Single-residue swaps in a minibinder against an ECF sigma-24 subunit

The target is the RNA polymerase sigma-24 subunit, ECF subfamily, from Leptospiraceae.

Target sequence: MKQPGIDIAELFEQTRNMVFGLGMRLFRNPEEAADFSQDVYLRVMDKIDSFRGDSKPSTWVYSVAMHLGLNRLRRMKRIQFLPEDAEEPITEETPESLLTEALDRQETEERVQQELMNLPDSYRVPLLLLYYDRMSYREMSEKLGLPEGTLKSLVHRGKRILRDRLVKSTSPEG

Starting binder sequence: MKERFKKIMRELRELARRTGNFEILREFVLRKAPKLSKKEAAILYQFLYIYFLFFKRRRRRRRR

A model of the two together, with the target as the first chain:
């Protein structure tokens, strides 16, 4: 009847840094991340009996956390598509080699993360989902409630802004 | 999940917002935990750890 002896407290201990870290990536605010973490574990407690063991419990917790986080962003309207975003041409190719080259170095990886975290929510979140979570545009569209074309425009503009900031910051001043 | 436990969780959150002193949160949890089931108390301690992480990041912002 019940799933085999999953110790909820042990699961929370194993996943709490991961969940708080996701909250920091999605909201940039430690208070919001802590609030988010609390809501995640309340949801996990409500749903643990329906967990079928198709994946590791920690993977399932991350899935729950991601769904709640994206729903929260959607409800708070943190991802906005403005009229000027609709005019951004998508046909322009983004030099992916510049971003990939920056990621090949540990020090530049830290700088990529810093600059990514400094982007406005509308660009930062779709880039995070694409880059760190390998989420498809279809998945993002379903979870954020935005059309795929909208998300592609936001990603394209975000990549351009990020690339420009990384090029300018090759001589960082600390 | 019991409504009493959810209320205690909300109180912890509100206390964390009002105080910059982690010891106050620790004392709150120690006072409330014996009134809860073993599972609820263990979870309450996990949230105390999350607030420890929160206070660590706030102290970095105050370093000036």
């Amino acid at each position: 009847m019940k799933q085999p002896g999953i110790d909820i407290a042990e699961l929370f201990e194993q996943t709490r840094n991961m969940v708080f870290g996701l909250g920091m990536r999605l909201f940039r605010n430690p208070e919001e991340a802590a609030d988010f973490s609390q809501d995640v574990y309340l949801r996990v407690m409500d749903k643990i009996d329906s967990f079928r063991g198709d994946s590791k419990p920690s993977t399932w917790v991350y899935s729950v956390a991601m769904h709640l986080g994206l729903n929260r962003l959607r409800r708070m309207k943190r991802i906005q598509f403005l009229p000027e975003d609709a005019e951004e041409p998508i046909t322009e190719e983004t030099p992916e080699s510049l971003l990939t080259e920056a990621l090949d170095r540990q020090e530049t990886e830290e700088r990529v993360q810093q600059e990514l975290m400094n982007l406005p929510d509308s660009y930062r979140v779709p880039l995070l989902l694409l880059y760190y979570d390998r989420m498809s545009y279809r998945e993002m569209s379903e979870k954020l409630g935005l059309p795929e074309g909208t998300l592609k425009s936001l990603v394209h503009r975000g990549k351009r802004i990020l690339r420009d900031r990384l090029v300018k910051s090759t001589s960082p001043e600390g | 999940m019991k409504e009493r436990f959810k209320k205690i969780m909300r109180e912890l959150r509100e206390l964390a917002r009002r105080t910059g002193n982690f010891e106050i949160l620790r004392e709150f949890v120690l006072r409330k935990a014996p009134k809860l089931s073993k599972k609820e108390a263990a979870i309450l301690y996990q949230f105390l750890y999350i607030y420890f992480l929160f206070f660590k990041r706030r102290r970095r912002r105050r370093r000036r």

All structures and binding effects described here are predicted by computation, and none is measured in the laboratory.

Variant 1. The binder takes R to K at position 13. Benchmarked against the reference (the best design so far, here the starting binder), it ranks far lower for predicted binding. In helix 1, binder R13 forms salt bridges with target D35 and D39, and both rests against and hydrogen-bonds to target Q38. The variant cannot be placed reliably on the target. Lysine keeps the charge, so the reach and hydrogen-bonding geometry of arginine probably matter too.

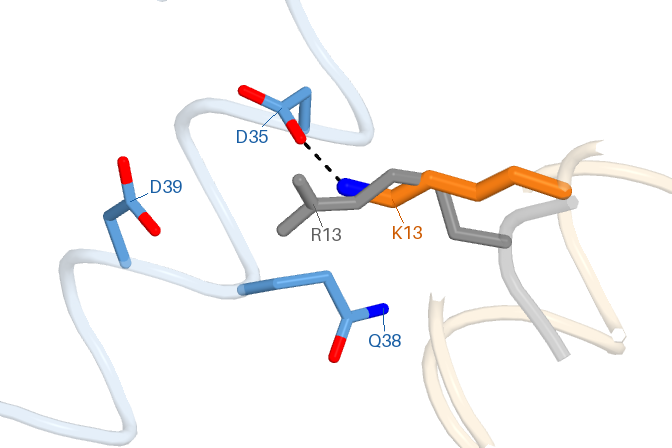
R to K at binder position 13, with the old side chain in gray, the new one in orange and target D35, Q38 and D39 in blue. Only one of the repeated predictions is pictured each time, with dashes for its possible hydrogen bonds; the text goes by what most predictions agree on, which may be fewer bonds.

Variant 2. Swapping Q to M at position 46 is expected to make binding weaker. In helix 3, binder Q46 lies against target F12, E13 and R16 and hydrogen-bonds to R16. No dependable complex emerges for the variant, but methionine lacks the amide, which suggests that this site needs a polar group as well as bulk.

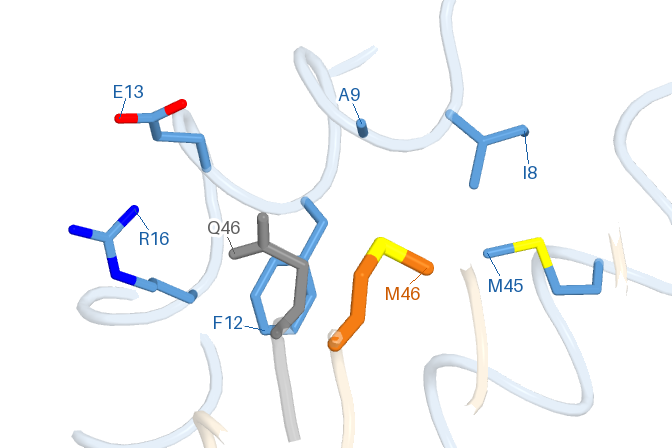
Q to M at position 46, with target I8, A9, F12, E13, R16 and M45.

Variant 3. For R to A at position 13, the computed result is weaker binding. Alanine has neither the charge nor the length to engage target D35 and D39, and the variant's binding mode is uncertain. The contacts do not explain why it costs less than lysine.

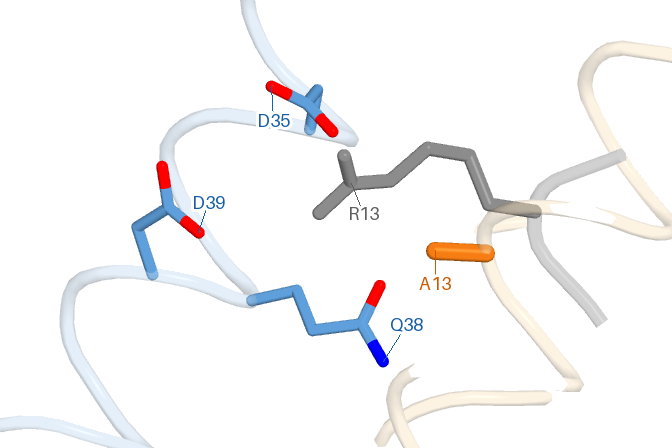
R to A at position 13, with target D35, Q38 and D39.

Variant 4. If the binder acquires M to Q at position 9, the complex is predicted to be far less stable. Binder M9, in helix 1, meets target Q38 through a hydrogen bond involving backbone, and the variant has no trustworthy placement. A polar amide may be poorly accommodated between the helices where the nonpolar methionine sits.

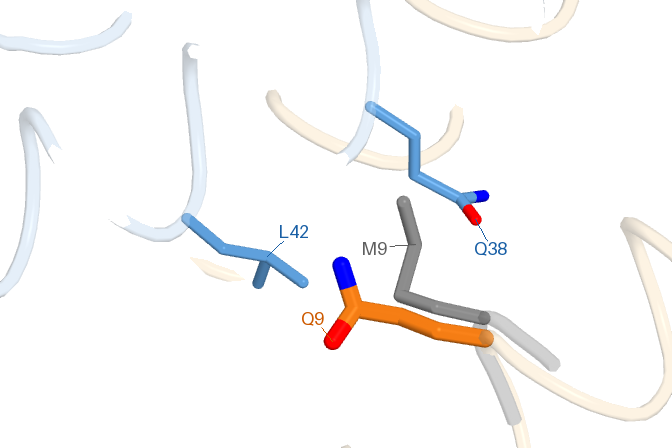
M to Q at position 9, with the variant laid onto the reference pose and target Q38 and L42 drawn.

Variant 5. Compared with the reference, Y to A at position 49 ranks far lower for predicted binding. Binder Y49, in helix 3, leans on target R16 and hydrogen-bonds to target N17. The new contacts cannot be assigned, but a methyl group presumably replaces neither the ring's broad surface nor its hydroxyl.

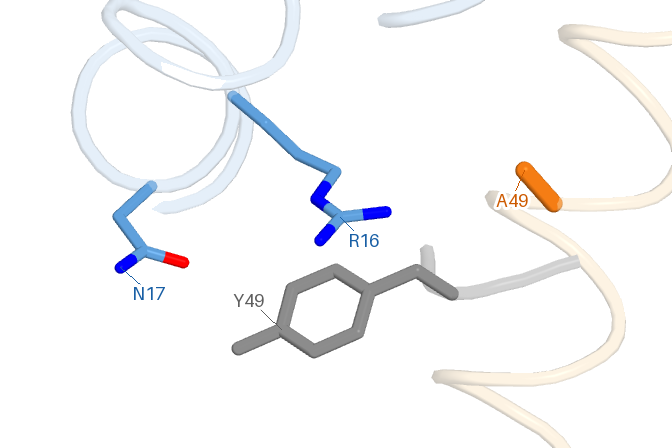
Y to A at position 49, with target R16 and N17.

Variant 6. Introducing M to I at position 9 is expected to make binding much tighter. Binder I9 gives up the backbone hydrogen bond with target Q38 and settles against target L42. Binder F47 also gains contact with L42 and a backbone hydrogen bond with Q38, while binder Q46 reaches target A9. A branched, less flexible hydrophobic side chain may help seat both helices, consistent with the poor result for glutamine here. The swap is carried forward, and this variant becomes the reference.

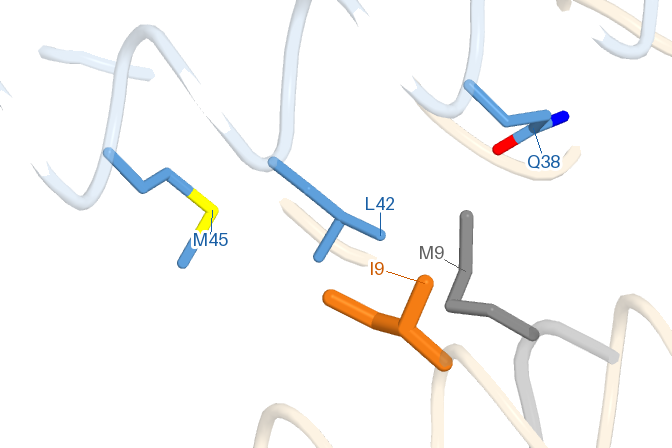
M to I at position 9, with target Q38, L42 and M45.

Variant 7. Computation for L to Q at position 53 gives weaker binding. Binder L53, in helix 3, covers target F20, whereas Q53 hydrogen-bonds to target N17. Binder R57 loses contact with target M24 and P30, and binder R58 gains a salt bridge to target E31. The new polar interactions apparently do not repay the lost nonpolar packing.

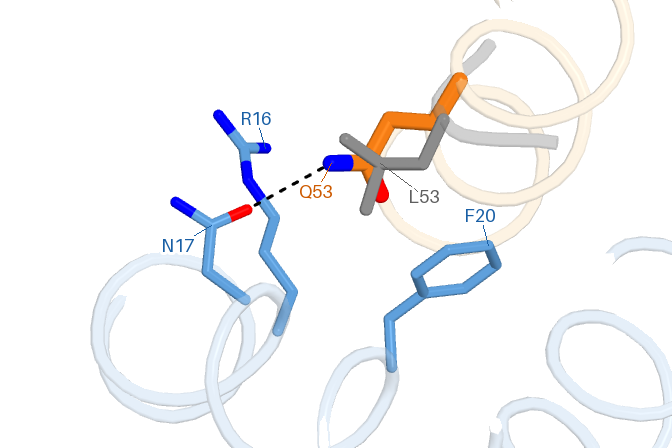
L to Q at position 53, with target R16, N17 and F20.

Variant 8. With R to K at position 13, now alongside I9, the modelled complex is far less stable. In the reference, binder R13 pairs with target D35 and D39, hydrogen-bonds to the D35 backbone and lies against target Q38, despite the like charge of target R72 nearby. Lysine again yields no reliable arrangement, supporting the inference that this acidic site prefers arginine's broad guanidinium group to a simple amine.

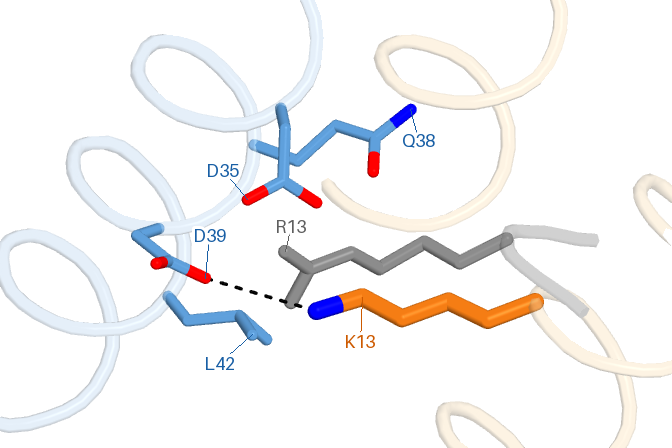
R to K at position 13, with target D35, Q38, D39 and L42.

Variant 9. Benchmarked against the I9 reference, Q to M at position 46 ranks far lower for predicted binding. Binder Q46 touches target A9, F12 and E13 and hydrogen-bonds to R16, while M46 keeps only F12. Binder R13 loses its salt bridge to target D35, and binder I43 leaves target A9 and F12. New hydrogen bonds from binder R13 and Y51 to target Q38, and contact between binder I50 and target F12, do not appear to compensate. The amide may help hold the wider interface in register.

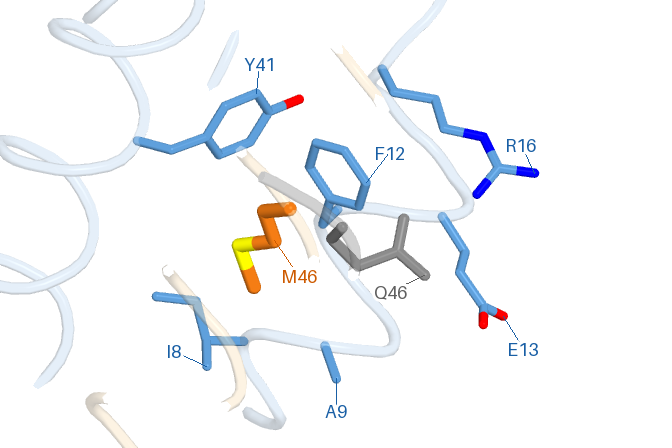
Q to M at position 46, with target I8, A9, F12, E13, R16 and Y41.

Variant 10. Swapping L to I at position 53 is expected to weaken binding. Binder I53 still meets target F20, but binder R57 loses target M24. The two side chains are equal in size and both nonpolar, so shape is the likely cause: branching next to the backbone may fit this patch, and the helix, less well.

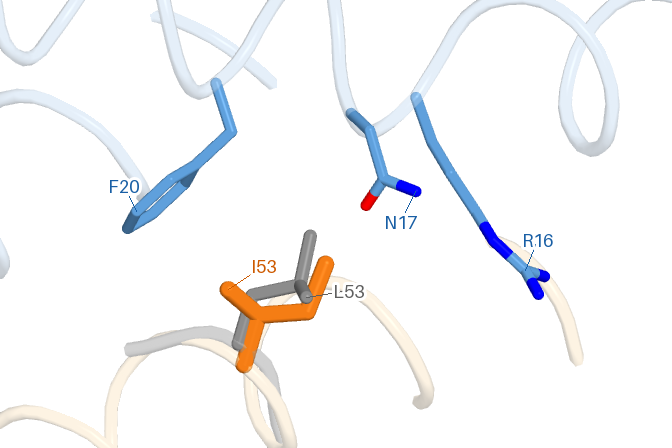
L to I at position 53, with target R16, N17 and F20.

Variant 11. For Q to K at position 46, computed binding is much weaker. The variant has no well-defined position on the target. Unlike glutamine, lysine's charged side chain cannot accept a hydrogen bond from target R16, and it may repel that residue even with target E13 close by.

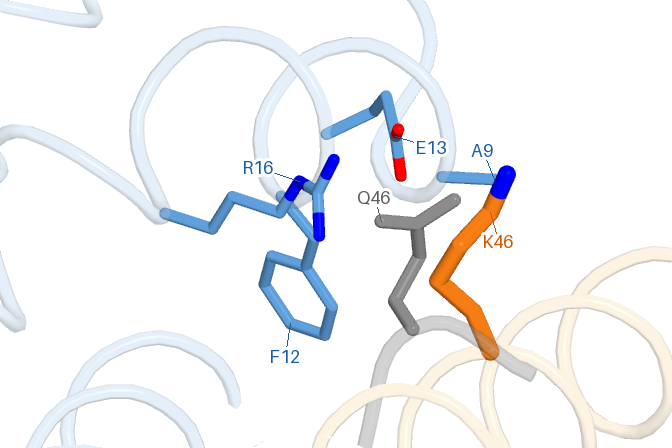
Q to K at position 46, with target A9, F12, E13 and R16.

Variant 12. Assuming the binder acquires F to L at position 47, the complex is predicted to be less stable. Binder F47, in helix 3, nests among target F12, Q38, Y41, L42 and M45. L47 retains F12, Q38, Y41 and the backbone hydrogen bond with Q38, but no longer reaches L42 or M45. Binder I50 also loses target Q38. Leucine seems to fill this largely hydrophobic pocket only in part.

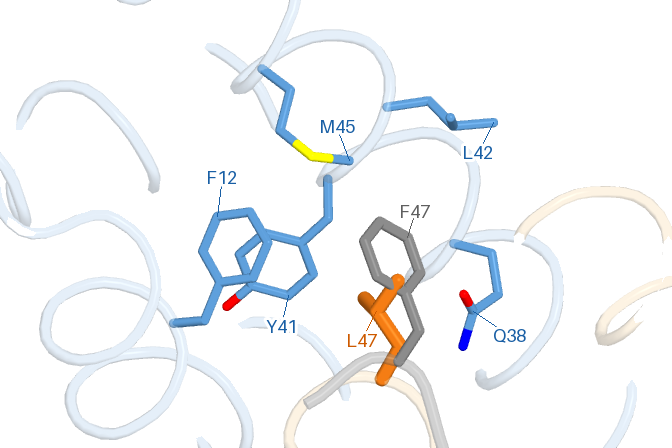
F to L at position 47, with target F12, Q38, Y41, L42 and M45.

Variant 13. Set against the reference, I to A at position 43 ranks far lower for predicted binding. Binder I43, in helix 3, covers target I8, A9 and F12, whereas A43 touches F12 and M45. Binder Q46 loses target A9, and binder F47 loses target M45 and its backbone hydrogen bond with target Q38. Binder K39 gains contact with target I8 and a salt bridge to target D49, and binder R13 gains a hydrogen bond to Q38. These gains apparently cannot replace isoleucine's hydrophobic bulk.

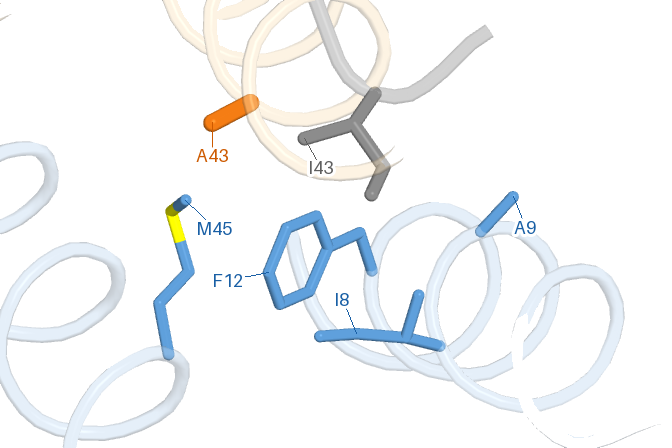
I to A at position 43, with target I8, A9, F12 and M45.

Variant 14. Introducing F to V at position 47 is expected to make binding much weaker. No credible bound structure results. Valine is shorter still than leucine and probably leaves more of the pocket between target F12, Y41, L42 and M45 empty. Across these three side chains, predicted binding falls as size decreases.

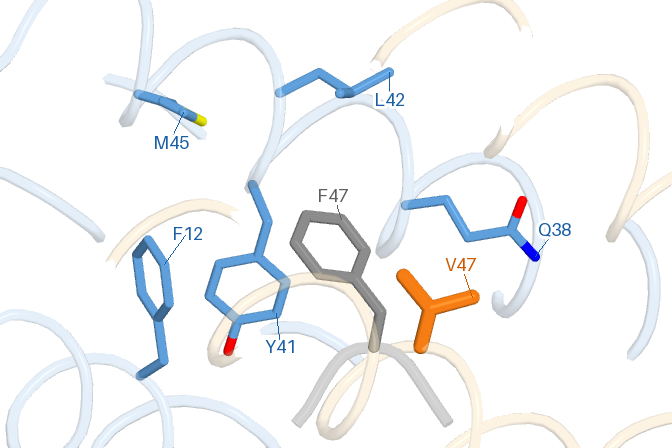
F to V at position 47, with target F12, Q38, Y41, L42 and M45.

Variant 15. The computed effect of Y to L at position 51 is weaker binding. Binder Y51, in helix 3, rests on target Q38, which L51 only grazes. Binder R13 gains a hydrogen bond to Q38, but binder F47 loses its backbone hydrogen bond there and binder Q46 loses target A9. The flat ring probably covers Q38 better than leucine can.

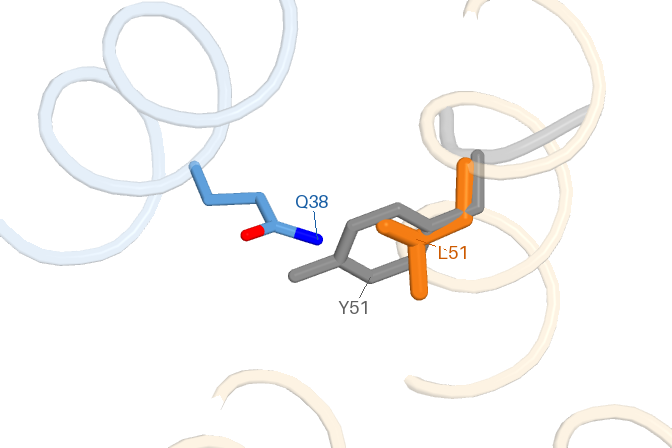
Y to L at position 51, with target Q38.

Variant 16. With Q to Y at position 46, the modelled complex is far less stable. Binder Y46 lies against target R16 without glutamine's hydrogen bond or its contacts with target A9, F12 and E13. Binder I43 loses target A9, and binder F47 loses target M45 and the backbone hydrogen bond with target Q38, although binder R13 and Y51 gain hydrogen bonds to Q38. The ring may be too bulky for glutamine's place, and like methionine and lysine it lacks the amide.

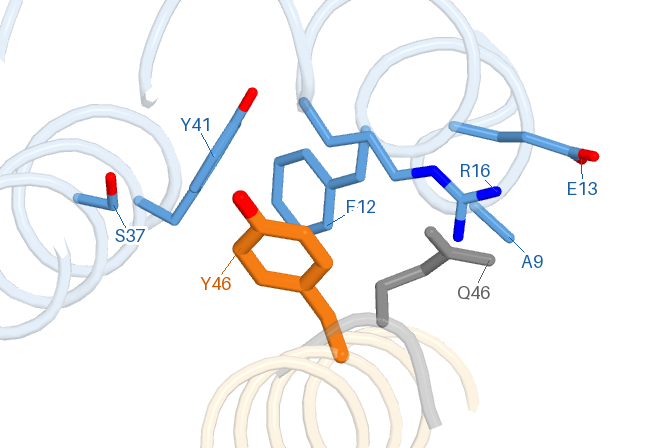
Q to Y at position 46, with target A9, F12, E13, R16, S37 and Y41.

Variant 17. Relative to the reference, Y to H at position 51 ranks lower for predicted binding. Binder H51 trades tyrosine's packing against target Q38 for a hydrogen bond to it. Binder F47 loses its backbone hydrogen bond with Q38, and binder R57 loses target M24. Together with the leucine result, this suggests that a large ring surface matters more here than an added polar link.

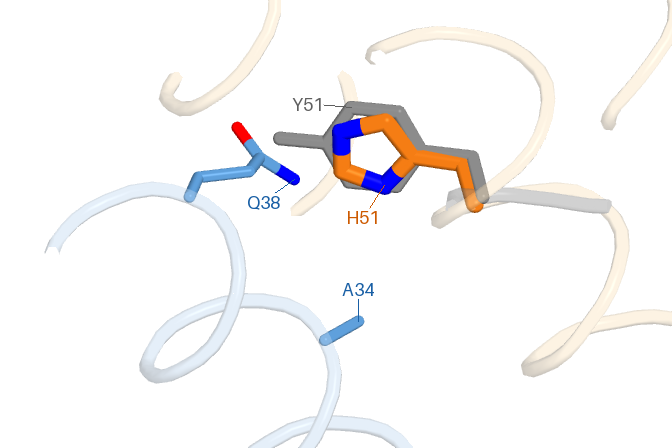
Y to H at position 51, with target A34 and Q38.

Variant 18. Swapping R to E at position 57 is expected to make binding tighter. In helix 3, binder R57 touches target M24 and P30, and E57 keeps these while adding target F20. No salt bridge to the target appears, so the gain may come from the fit of glutamate's nonpolar stem. Reduced repulsion within the binder's arginine-rich end could also steady the helix, though the contacts do not establish this. The swap is carried forward.

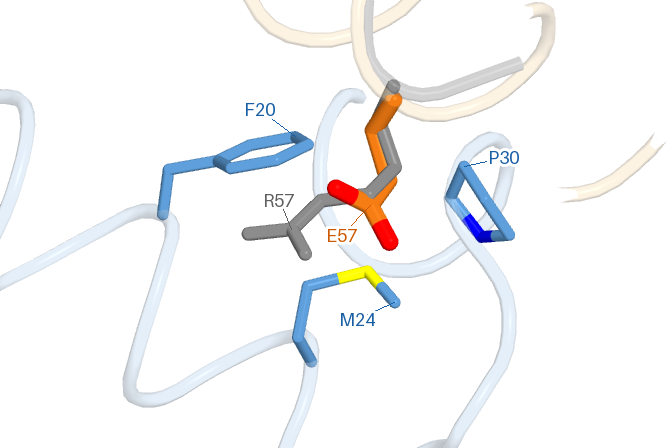
R to E at position 57, with target F20, M24 and P30.

The best design overall combines M to I at position 9 with R to E at position 57. It ranks far above the starting binder for predicted binding, and its interface is modelled with confidence.

Final binder sequence: MKERFKKIIRELRELARRTGNFEILREFVLRKAPKLSKKEAAILYQFLYIYFLFFKERRRRRRR

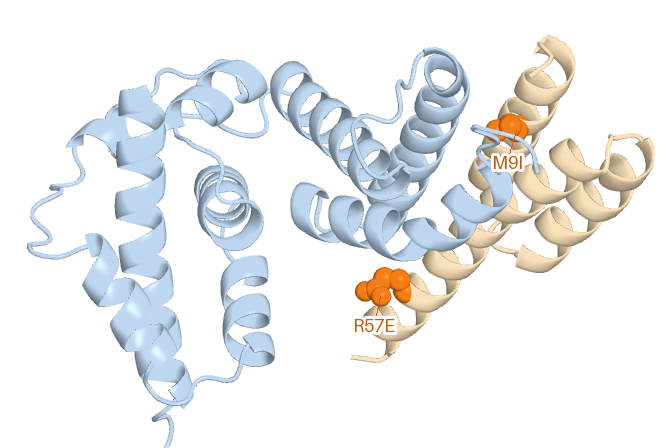
The whole final complex, with the target in pale blue, the binder in pale orange and the side chains that differ from the start, I9 and E57, as orange spheres.

The predictions favor a binder that covers the target's hydrophobic surface with well-fitted side chains from helices 1 and 3. They prefer isoleucine at position 9 against target L42, isoleucine at 43 over target I8, A9 and F12, and phenylalanine at 47 reaching from target F12 to L42 and M45. Further along helix 3, they prefer tyrosine at 51 on target Q38, leucine at 53 on target F20, and glutamate over arginine at 57 beside target F20, M24 and P30. Binder I50 and F54 also lie in the interface, but no variant tests them.

The polar preferences are equally specific: arginine at position 13 for target D35 and D39, and glutamine at 46 for target R16. Tyrosine at 49, tested only against alanine in the starting binder, also lies on R16. The predictions disfavor smaller side chains at 43, 47, 49 and 51, glutamine at 9 or 53, and every replacement tried at 13 and 46. They also argue against trading packing for an extra hydrogen bond, and against treating lysine as equivalent to arginine at 13 or isoleucine as equivalent to leucine at 53.